# A minibinder interface on a TXK-like kinase

The starting design is a 92-residue minibinder that lays two helices against its target, a TXK-like tyrosine-protein kinase from Euteleostomi.

Target sequence: MTRYVLDNQYTSSMGSRFPVKWSPPEVLHFNKFSNKSDVWSFGMLMWEVFSEGKTPFENRSNLEVVEEVTQGGRLYRPHRASAHIYNIMYRCWHERPHGRPSFSELLQIIRLITEEETDT

Starting binder sequence: SEDLRRKLALEVSYFSKPWKRFLSRHKDAFLLLLAAADDDDEDDRDELLRRFRKHARLMEELMEALIELLIRRFRRRLRREDEDDDDDDDHQ

Structure prediction before any mutation:
Amino acid sequence: MTRYVLDNQYTSSMGSRFPVKWSPPEVLHFNKFSNKSDVWSFGMLMWEVFSEGKTPFENRSNLEVVEEVTQGGRLYRPHRASAHIYNIMYRCWHERPHGRPSFSELLQIIRLITEEETDT
Amino acid sequence: SEDLRRKLALEVSYFSKPWKRFLSRHKDAFLLLLAAADDDDEDDRDELLRRFRKHARLMEELMEALIELLIRRFRRRLRREDEDDDDDDDHQ
Repeated sequence: MTRYVLDNQYTSSMGSRFPVKWSPPEVLHFNKFSNKSDVWSFGMLMWEVFSEGKTPFENRSNLEVVEEVTQGGRLYRPHRASAHIYNIMYRCWHERPHGRPSFSELLQIIRLITEEETDT
Repeated sequence: SEDLRRKLALEVSYFSKPWKRFLSRHKDAFLLLLAAADDDDEDDRDELLRRFRKHARLMEELMEALIELLIRRFRRRLRREDEDDDDDDDHQ
């Protein structure tokens, strides 16, 4: 399972590239998709936005990314992200799906931060 | 002003491409779930569609909230830049 995803011949035969660098460990290793795997991808979105559009793991191969993420490695805090904003995206990358916030929780947290930015 | 519009357009470009990619990945994940349901020969299609639509509405709210956050942070950065320029002229 993991080898087929890493080889990305999969992506070519499907007509588009599989987004290995945006995928959580349970998708990469076990093909287990869920709302919580989408939450991981949302964390990657936040990282991209607060990095001014940089590509995650820019100079890493897909295999290197899978190894790094599996061992607990995570993306660094983007320059535009406060510590609080970075905490949000970092929580989206919890190893276990149950440890990740729900989308409803993410909505509440982002709205709260937005109010704090206005008050400051 | 034209400078403000240009700076805002740049900020929007930093958001729009990643968001488009995220939505595409979300659609792909849903298609995989639908295919898995068909393999089990269960006729749960209507329930999967209902869950997908509820999730899609939540995604739209999340997008709007994130855009609002980004706009407010952008405006705050511009105010600080304007205040620093004004203070430097008068207080130096």

Binder helix 1 runs along target Leu45, Glu48 and Val49 and reaches the loop residues Pro19, Trp22 and Phe33. Helix 2 follows the target helix from Phe103 to Thr118. Both binder helices touch target Phe42 and come close to target Arg80.

The structures here are predicted, and every effect rests on a model's assessment of the interface rather than on a measurement. Each mutant carries substitutions in the binder and is compared with its parent, the best design up to that point.

## The surface around target Thr114 and the periphery

What happens when F15Q and L69S replace binder Phe15, which rests on target Val49, and Leu69, which nestles among target Ile85, Ile110, Ile113 and Thr114? Predicted binding is greatly reduced, and the starting design remains the parent. The model finds no reliable placement for the mutant. Both substitutions put polar groups against hydrophobic surface, a likely cost, though their shares cannot be separated.

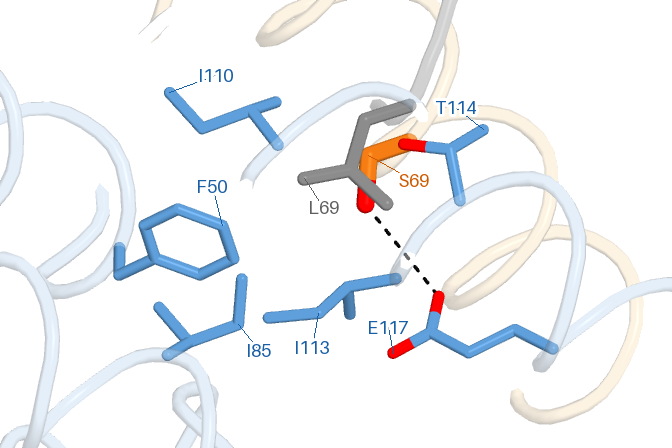
L69S, with the old side chain in gray, the new one in orange, and target residues including Ile85, Ile110 and Ile113 in blue. Here and below, any dashes link polar atoms that lie close in one sampled model; the text follows the consensus of the predictions, so the two can differ.

Binder Leu58 lies against target Phe103 and Ser104, while binder Arg72 touches target Thr114 and hydrogen bonds to Thr118. How does L58N with R72T fare? Computed binding goes down sharply, and the pair is dropped. With no dependable structure to inspect, lost hydrophobic cover at position 58 and shorter reach at position 72 are both plausible causes.

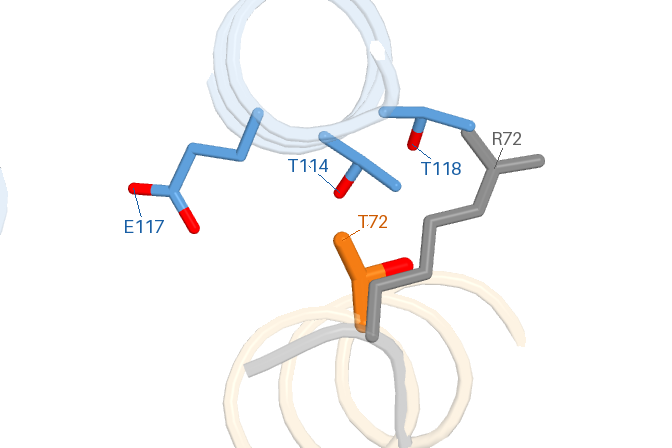
R72T beside target Thr114, Glu117 and Thr118.

What does D28R do by reversing the charge of binder Asp28, a helix 1 residue with no consistent target contact? Predicted binding is essentially unchanged, and the parent is kept. Arginine finds no lasting partner either, which probably explains the tolerance. Elsewhere, binder Arg72 loses its hydrogen bond to target Thr118, suggesting that this bond matters little.

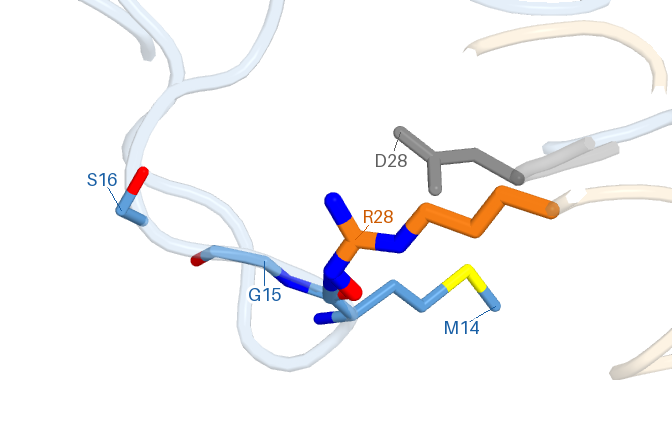
D28R with target Met14, Gly15 and Ser16.

On helix 2, binder Arg77 sits near another positive residue, target Arg80. What is the effect of R77E? The substitution is predicted to be neutral and is not carried forward. Glutamate forms a salt bridge with target Arg80, while binder Arg73 loses its packing against target Glu117. The changes may offset each other, or water may screen these charges enough to make the new pair worth little.

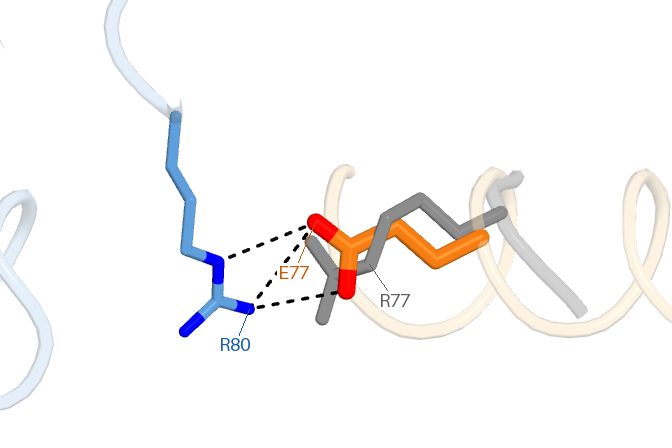
R77E next to target Arg80.

## Along the target helix from Asp38 to Phe50

Binder Arg25, on helix 1, leans on target Pro19 and Trp22. What follows when R25F puts an aromatic ring there? Computed binding stays about level, so arginine remains. The ring touches target Pro19, Ser23 and Ser41, and binder Arg21 takes over the contact with target Trp22. A large side chain seems able to serve here without a positive charge.

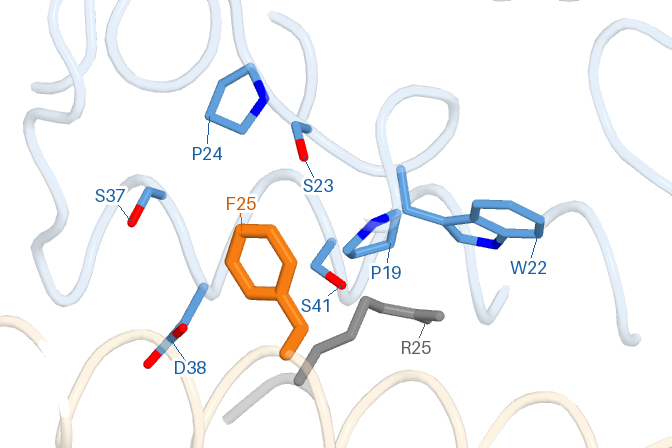
R25F among target residues including Pro19, Trp22, Ser23 and Ser41.

How does the design respond to L66P, in the middle of helix 2, where binder Leu66 meets target Phe42? Predicted affinity decreases steeply, and the mutant is set aside. Its position on the target is uncertain. Proline lacks the backbone amide hydrogen that a helix needs for regular hydrogen bonding, so it probably distorts helix 2 as well as removing the leucine contact.

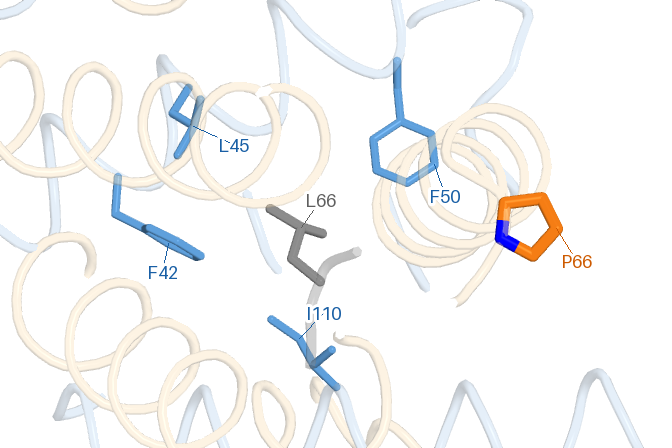
L66P laid onto the parent's pose, with target Phe42, Leu45, Phe50 and Ile110.

Binder Phe15 touches target Val49, and binder Met59 touches target Phe103. What comes of combining F15P and M59A? This mutant is expected to be a far weaker binder, and the parent stands. No trustworthy complex emerges. Proline may disturb helix 1 and alanine may leave a gap beneath helix 2, but the pair does not show which matters more.

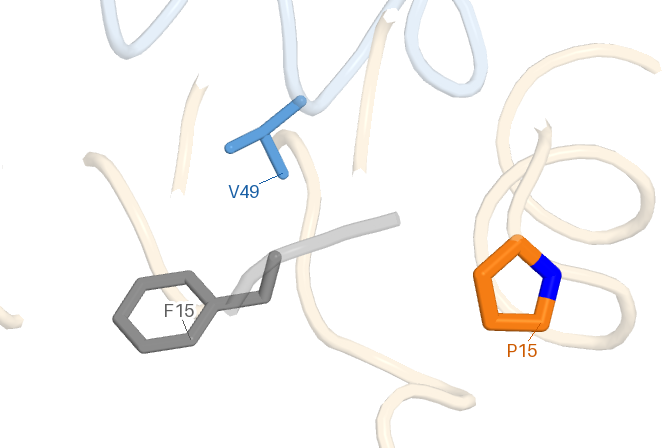
F15P laid onto the parent's pose, beside target Val49.

What about W19F, which trades binder Trp19, resting on target Leu45, for a smaller aromatic residue? Predicted binding is improved, and this mutant becomes the parent. Phe19 contacts both Leu45 and Val49 of the target. Farther along helix 1, binder Arg25 gains hydrogen bonds to the side chain and backbone of target Ser41, and binder Ala29 meets target Phe33. The smaller ring may let the helix settle more snugly.

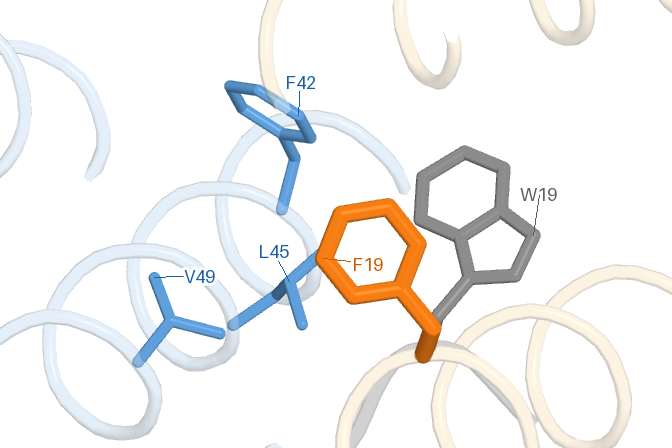
W19F with target Phe42, Leu45 and Val49.

Binder His26 hydrogen bonds to target Asp38, whereas binder Arg51, on helix 2, has no regular target partner. How does H26Q with R51Q compare? Predicted affinity increases, and both substitutions join W19F in the new parent. Gln26 lies against target Asp38 without the hydrogen bond, and Gln51 makes no stable contact. The contacts do not explain the gain, and neither substitution can be credited alone.

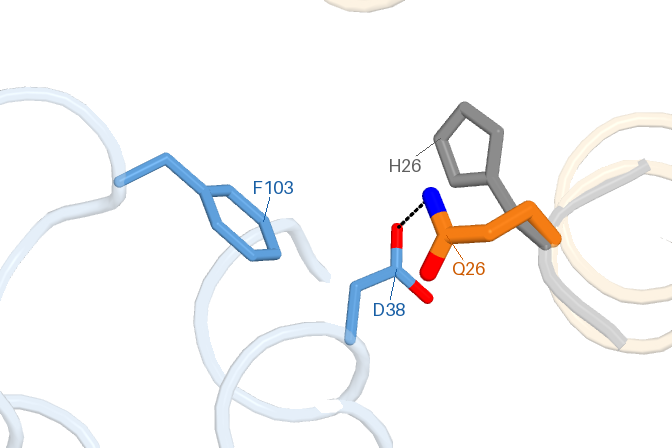
H26Q near target Asp38 and Phe103.

What does F15N alone do where binder Phe15 covers target Val49? Computed binding goes down, so phenylalanine stays. Asparagine has no steady hold on the target, binder Tyr14 loses its contacts with target Glu52 and Arg80, and the salt bridge from binder Glu11 to target Arg80 disappears. The ring probably helps seat this whole stretch of helix 1.

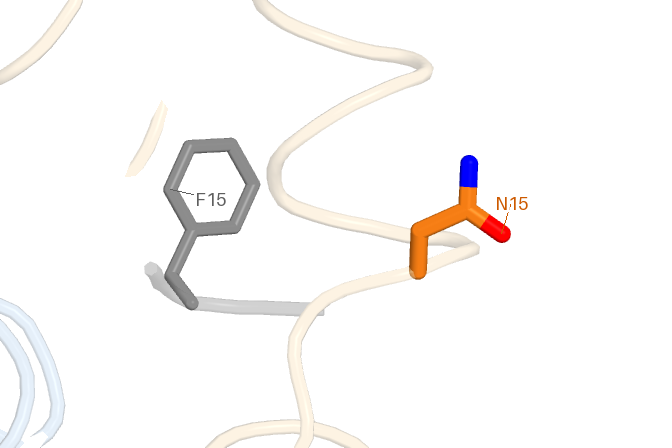
F15N, with the parent laid onto the mutant's pose.

## The flanks near target Phe33, Asn35, Arg80 and Thr114

Binder Leu32 contacts target Phe33, and binder Ala65 only grazes target Leu107, Ile110, Arg111 and Thr114. What results from L32I with A65Y? Predicted binding is about the same, and neither substitution is kept. Ile32 retains the Phe33 contact, while Tyr65 lies across target Leu107, Arg111 and Thr114, with a backbone hydrogen bond to the last. Added contacts need not add predicted affinity, perhaps because covering polar surface also costs interactions with water.

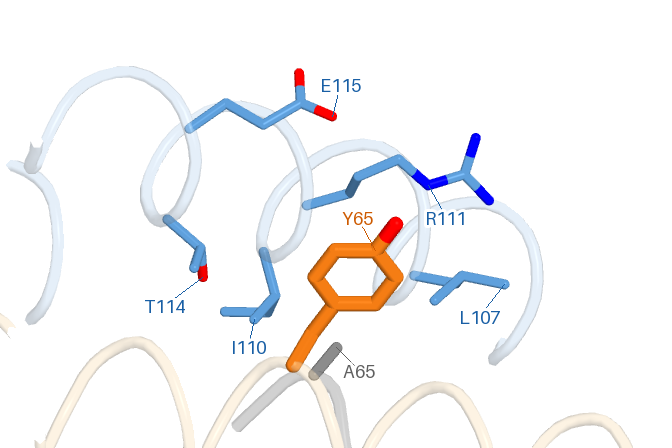
A65Y with target Leu107, Ile110, Arg111, Thr114 and Glu115.

On helix 2, binder Arg73 touches target Phe50, hydrogen bonds to the backbone of target Arg80 and forms a salt bridge with target Glu117. How does R73A turn out? It is predicted to be strongly deleterious and is discarded. Alanine merely brushes Phe50 and makes none of the polar links. Arginine's length and charged tip likely matter because they reach both a loop and a helix of the target.

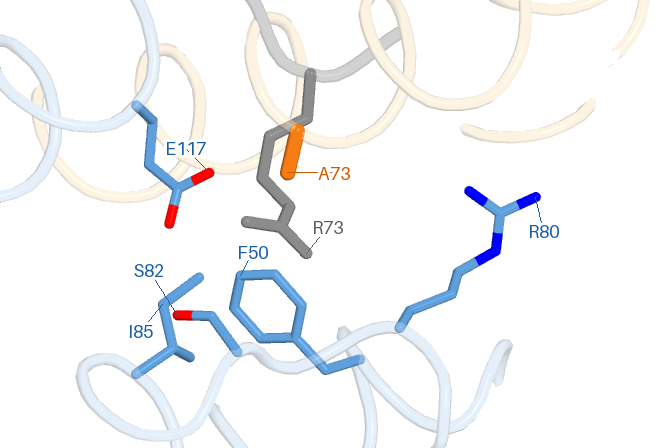
R73A among target Phe50, Arg80, Ser82, Ile85 and Glu117.

Binder His55, also on helix 2, touches and hydrogen bonds to target Asn35. What does H55D change? Predicted affinity holds about steady, and the parent keeps its histidine. Aspartate scarcely reaches Asn35, and binder Leu58 loses contact with target Ser104. The hydrogen bond appears dispensable, possibly because water can replace it.

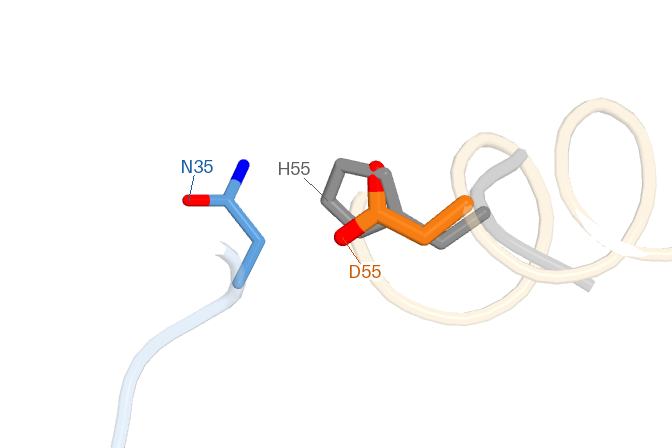
H55D beside target Asn35.

What is the result of E11T, at the helix 1 position where binder Glu11 forms a salt bridge with target Arg80? Computed binding goes down markedly, so glutamate is retained. The short, uncharged threonine makes no lasting target contact, which suggests that this charge pair is valuable. F15N loses the same bridge at a smaller predicted cost, however, so the bridge may not be the whole explanation.

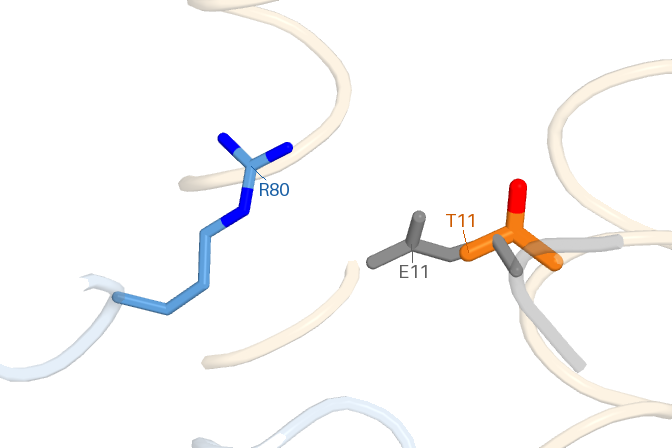
E11T with target Arg80.

## Target Phe103 and the surface under helix 1

Binder Met59 rests against target Phe103. How does M59S fare on its own? Predicted binding is severely reduced, and the substitution is rejected. The model cannot place this mutant with confidence. A long hydrophobic side chain probably fills space here that serine cannot, a reading that also fits the earlier mutant containing M59A.

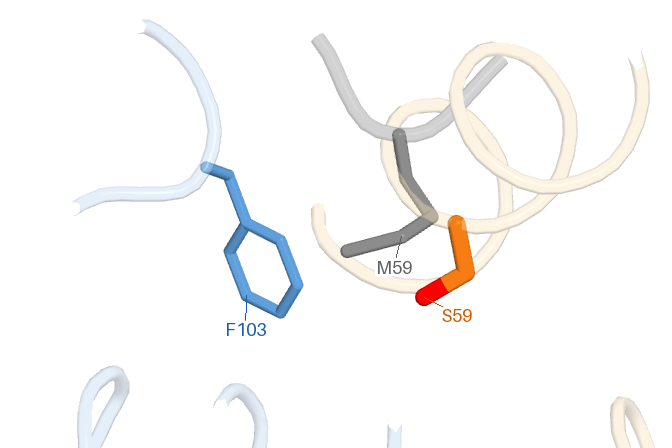
M59S next to target Phe103.

What happens when F15N, replacing the binder ring on target Val49, is paired with D46R, at a helix 2 aspartate with no steady target contact? The mutant is expected to be a weaker binder and is not adopted. Asn15 only skims target Glu48, Val49, Glu52 and Gly53, Arg46 finds no partner, and binder Glu11 again loses its salt bridge. The resemblance to F15N alone suggests that D46R does little.

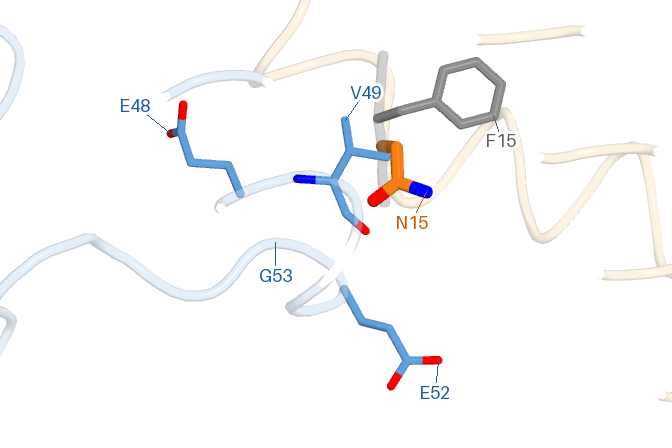
F15N with target Glu48, Val49, Glu52 and Gly53.

Binder Phe22 sits against target Ser41, Phe42 and Leu45, and binder Arg77 lies near target Arg80. What do F22A and R77K do together? Predicted affinity decreases greatly, leaving the parent in place. Ala22 reaches only Leu45, Lys77 has no consistent contact, and binder Glu61 loses its salt bridge to target Arg111. Since position 77 tolerates glutamate in the starting design, the missing ring is the likelier cause, although it is not tested alone.

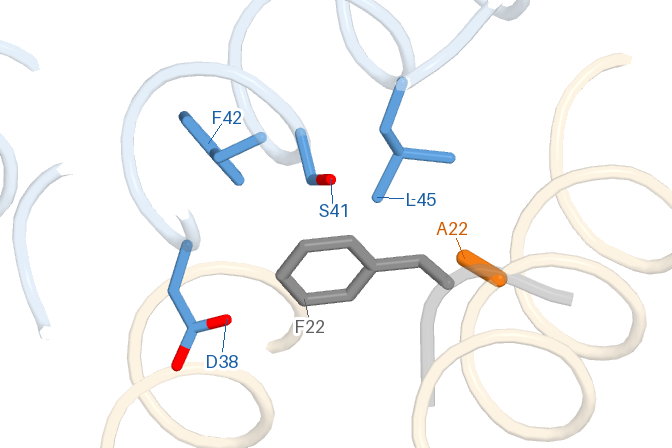
F22A among target Asp38, Ser41, Phe42 and Leu45.

In the parent, binder Arg25 touches target Pro19 and Trp22 and hydrogen bonds to Ser41, while binder Arg77 still neighbors target Arg80. What is the effect of R25G with R77D? The pair is predicted to be highly deleterious and is not kept. Gly25 holds none of those contacts, Asp77 hardly reaches Arg80, and binder Gln26 and Leu32 part from target Asp38 and Phe33. Unlike the tolerated phenylalanine, glycine removes bulk and tends to loosen a helix. That may explain the loss, though a contribution from R77D cannot be excluded.

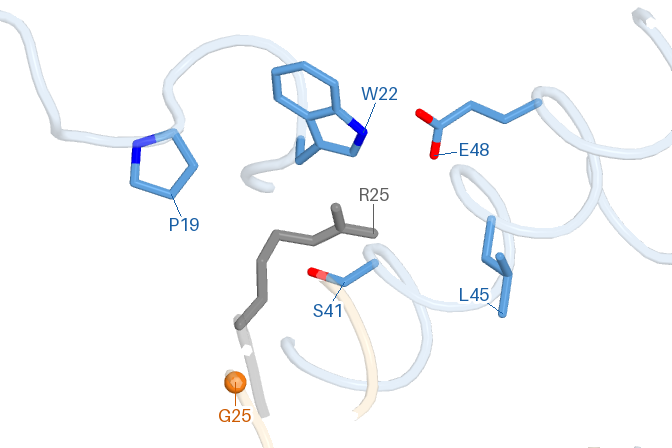
R25G with target Pro19, Trp22, Ser41, Leu45 and Glu48.

## The whole interface

The best design overall carries W19F, H26Q and R51Q. Its predicted binding is greatly improved over the start, and its interface is modelled with confidence.

Final binder sequence: SEDLRRKLALEVSYFSKPFKRFLSRQKDAFLLLLAAADDDDEDDRDELLRQFRKHARLMEELMEALIELLIRRFRRRLRREDEDDDDDDDHQ

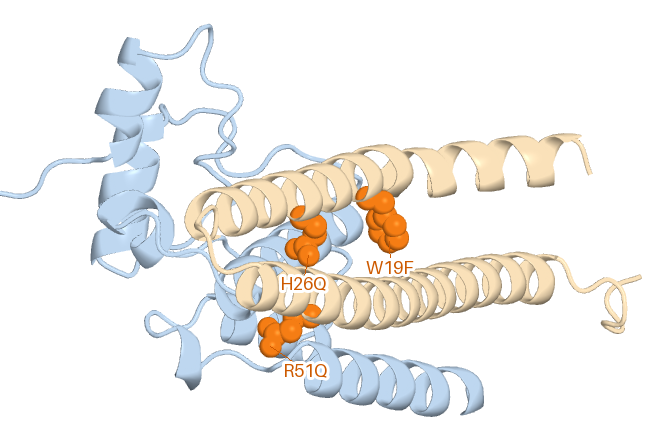
The final complex, with the target in pale blue, the binder in pale orange, and the side chains from W19F, H26Q and R51Q as orange spheres.

The predictions favor two unbroken helices presenting large hydrophobic side chains to this target. On binder helix 1, Phe15, Phe19 and Phe22 cover target Val49, Leu45 and Phe42, with phenylalanine preferred to tryptophan at 19. On helix 2, a long nonpolar residue such as Met59 suits target Phe103. Binder leucines 58, 66 and 69 extend that surface, though the evidence for them comes only from paired substitutions or proline, and Phe22 is likewise tested only in a pair.

Around this core, the predictions favor binder Glu11 as an acidic partner for target Arg80, and binder Arg73 as a long, basic link to target Glu117 and the Arg80 backbone. Binder position 25 appears to need bulk, with either arginine or phenylalanine serving, and Gln26 and Gln51 are favored as a pair. Positions 28, 32, 55, 65 and 77 each accept a substitution without predicted gain, even where it adds a salt bridge or more packing. The changes to avoid are small or polar residues on the hydrophobic face, short uncharged residues at 11 and 73, and proline or, probably, glycine within the contacting helices.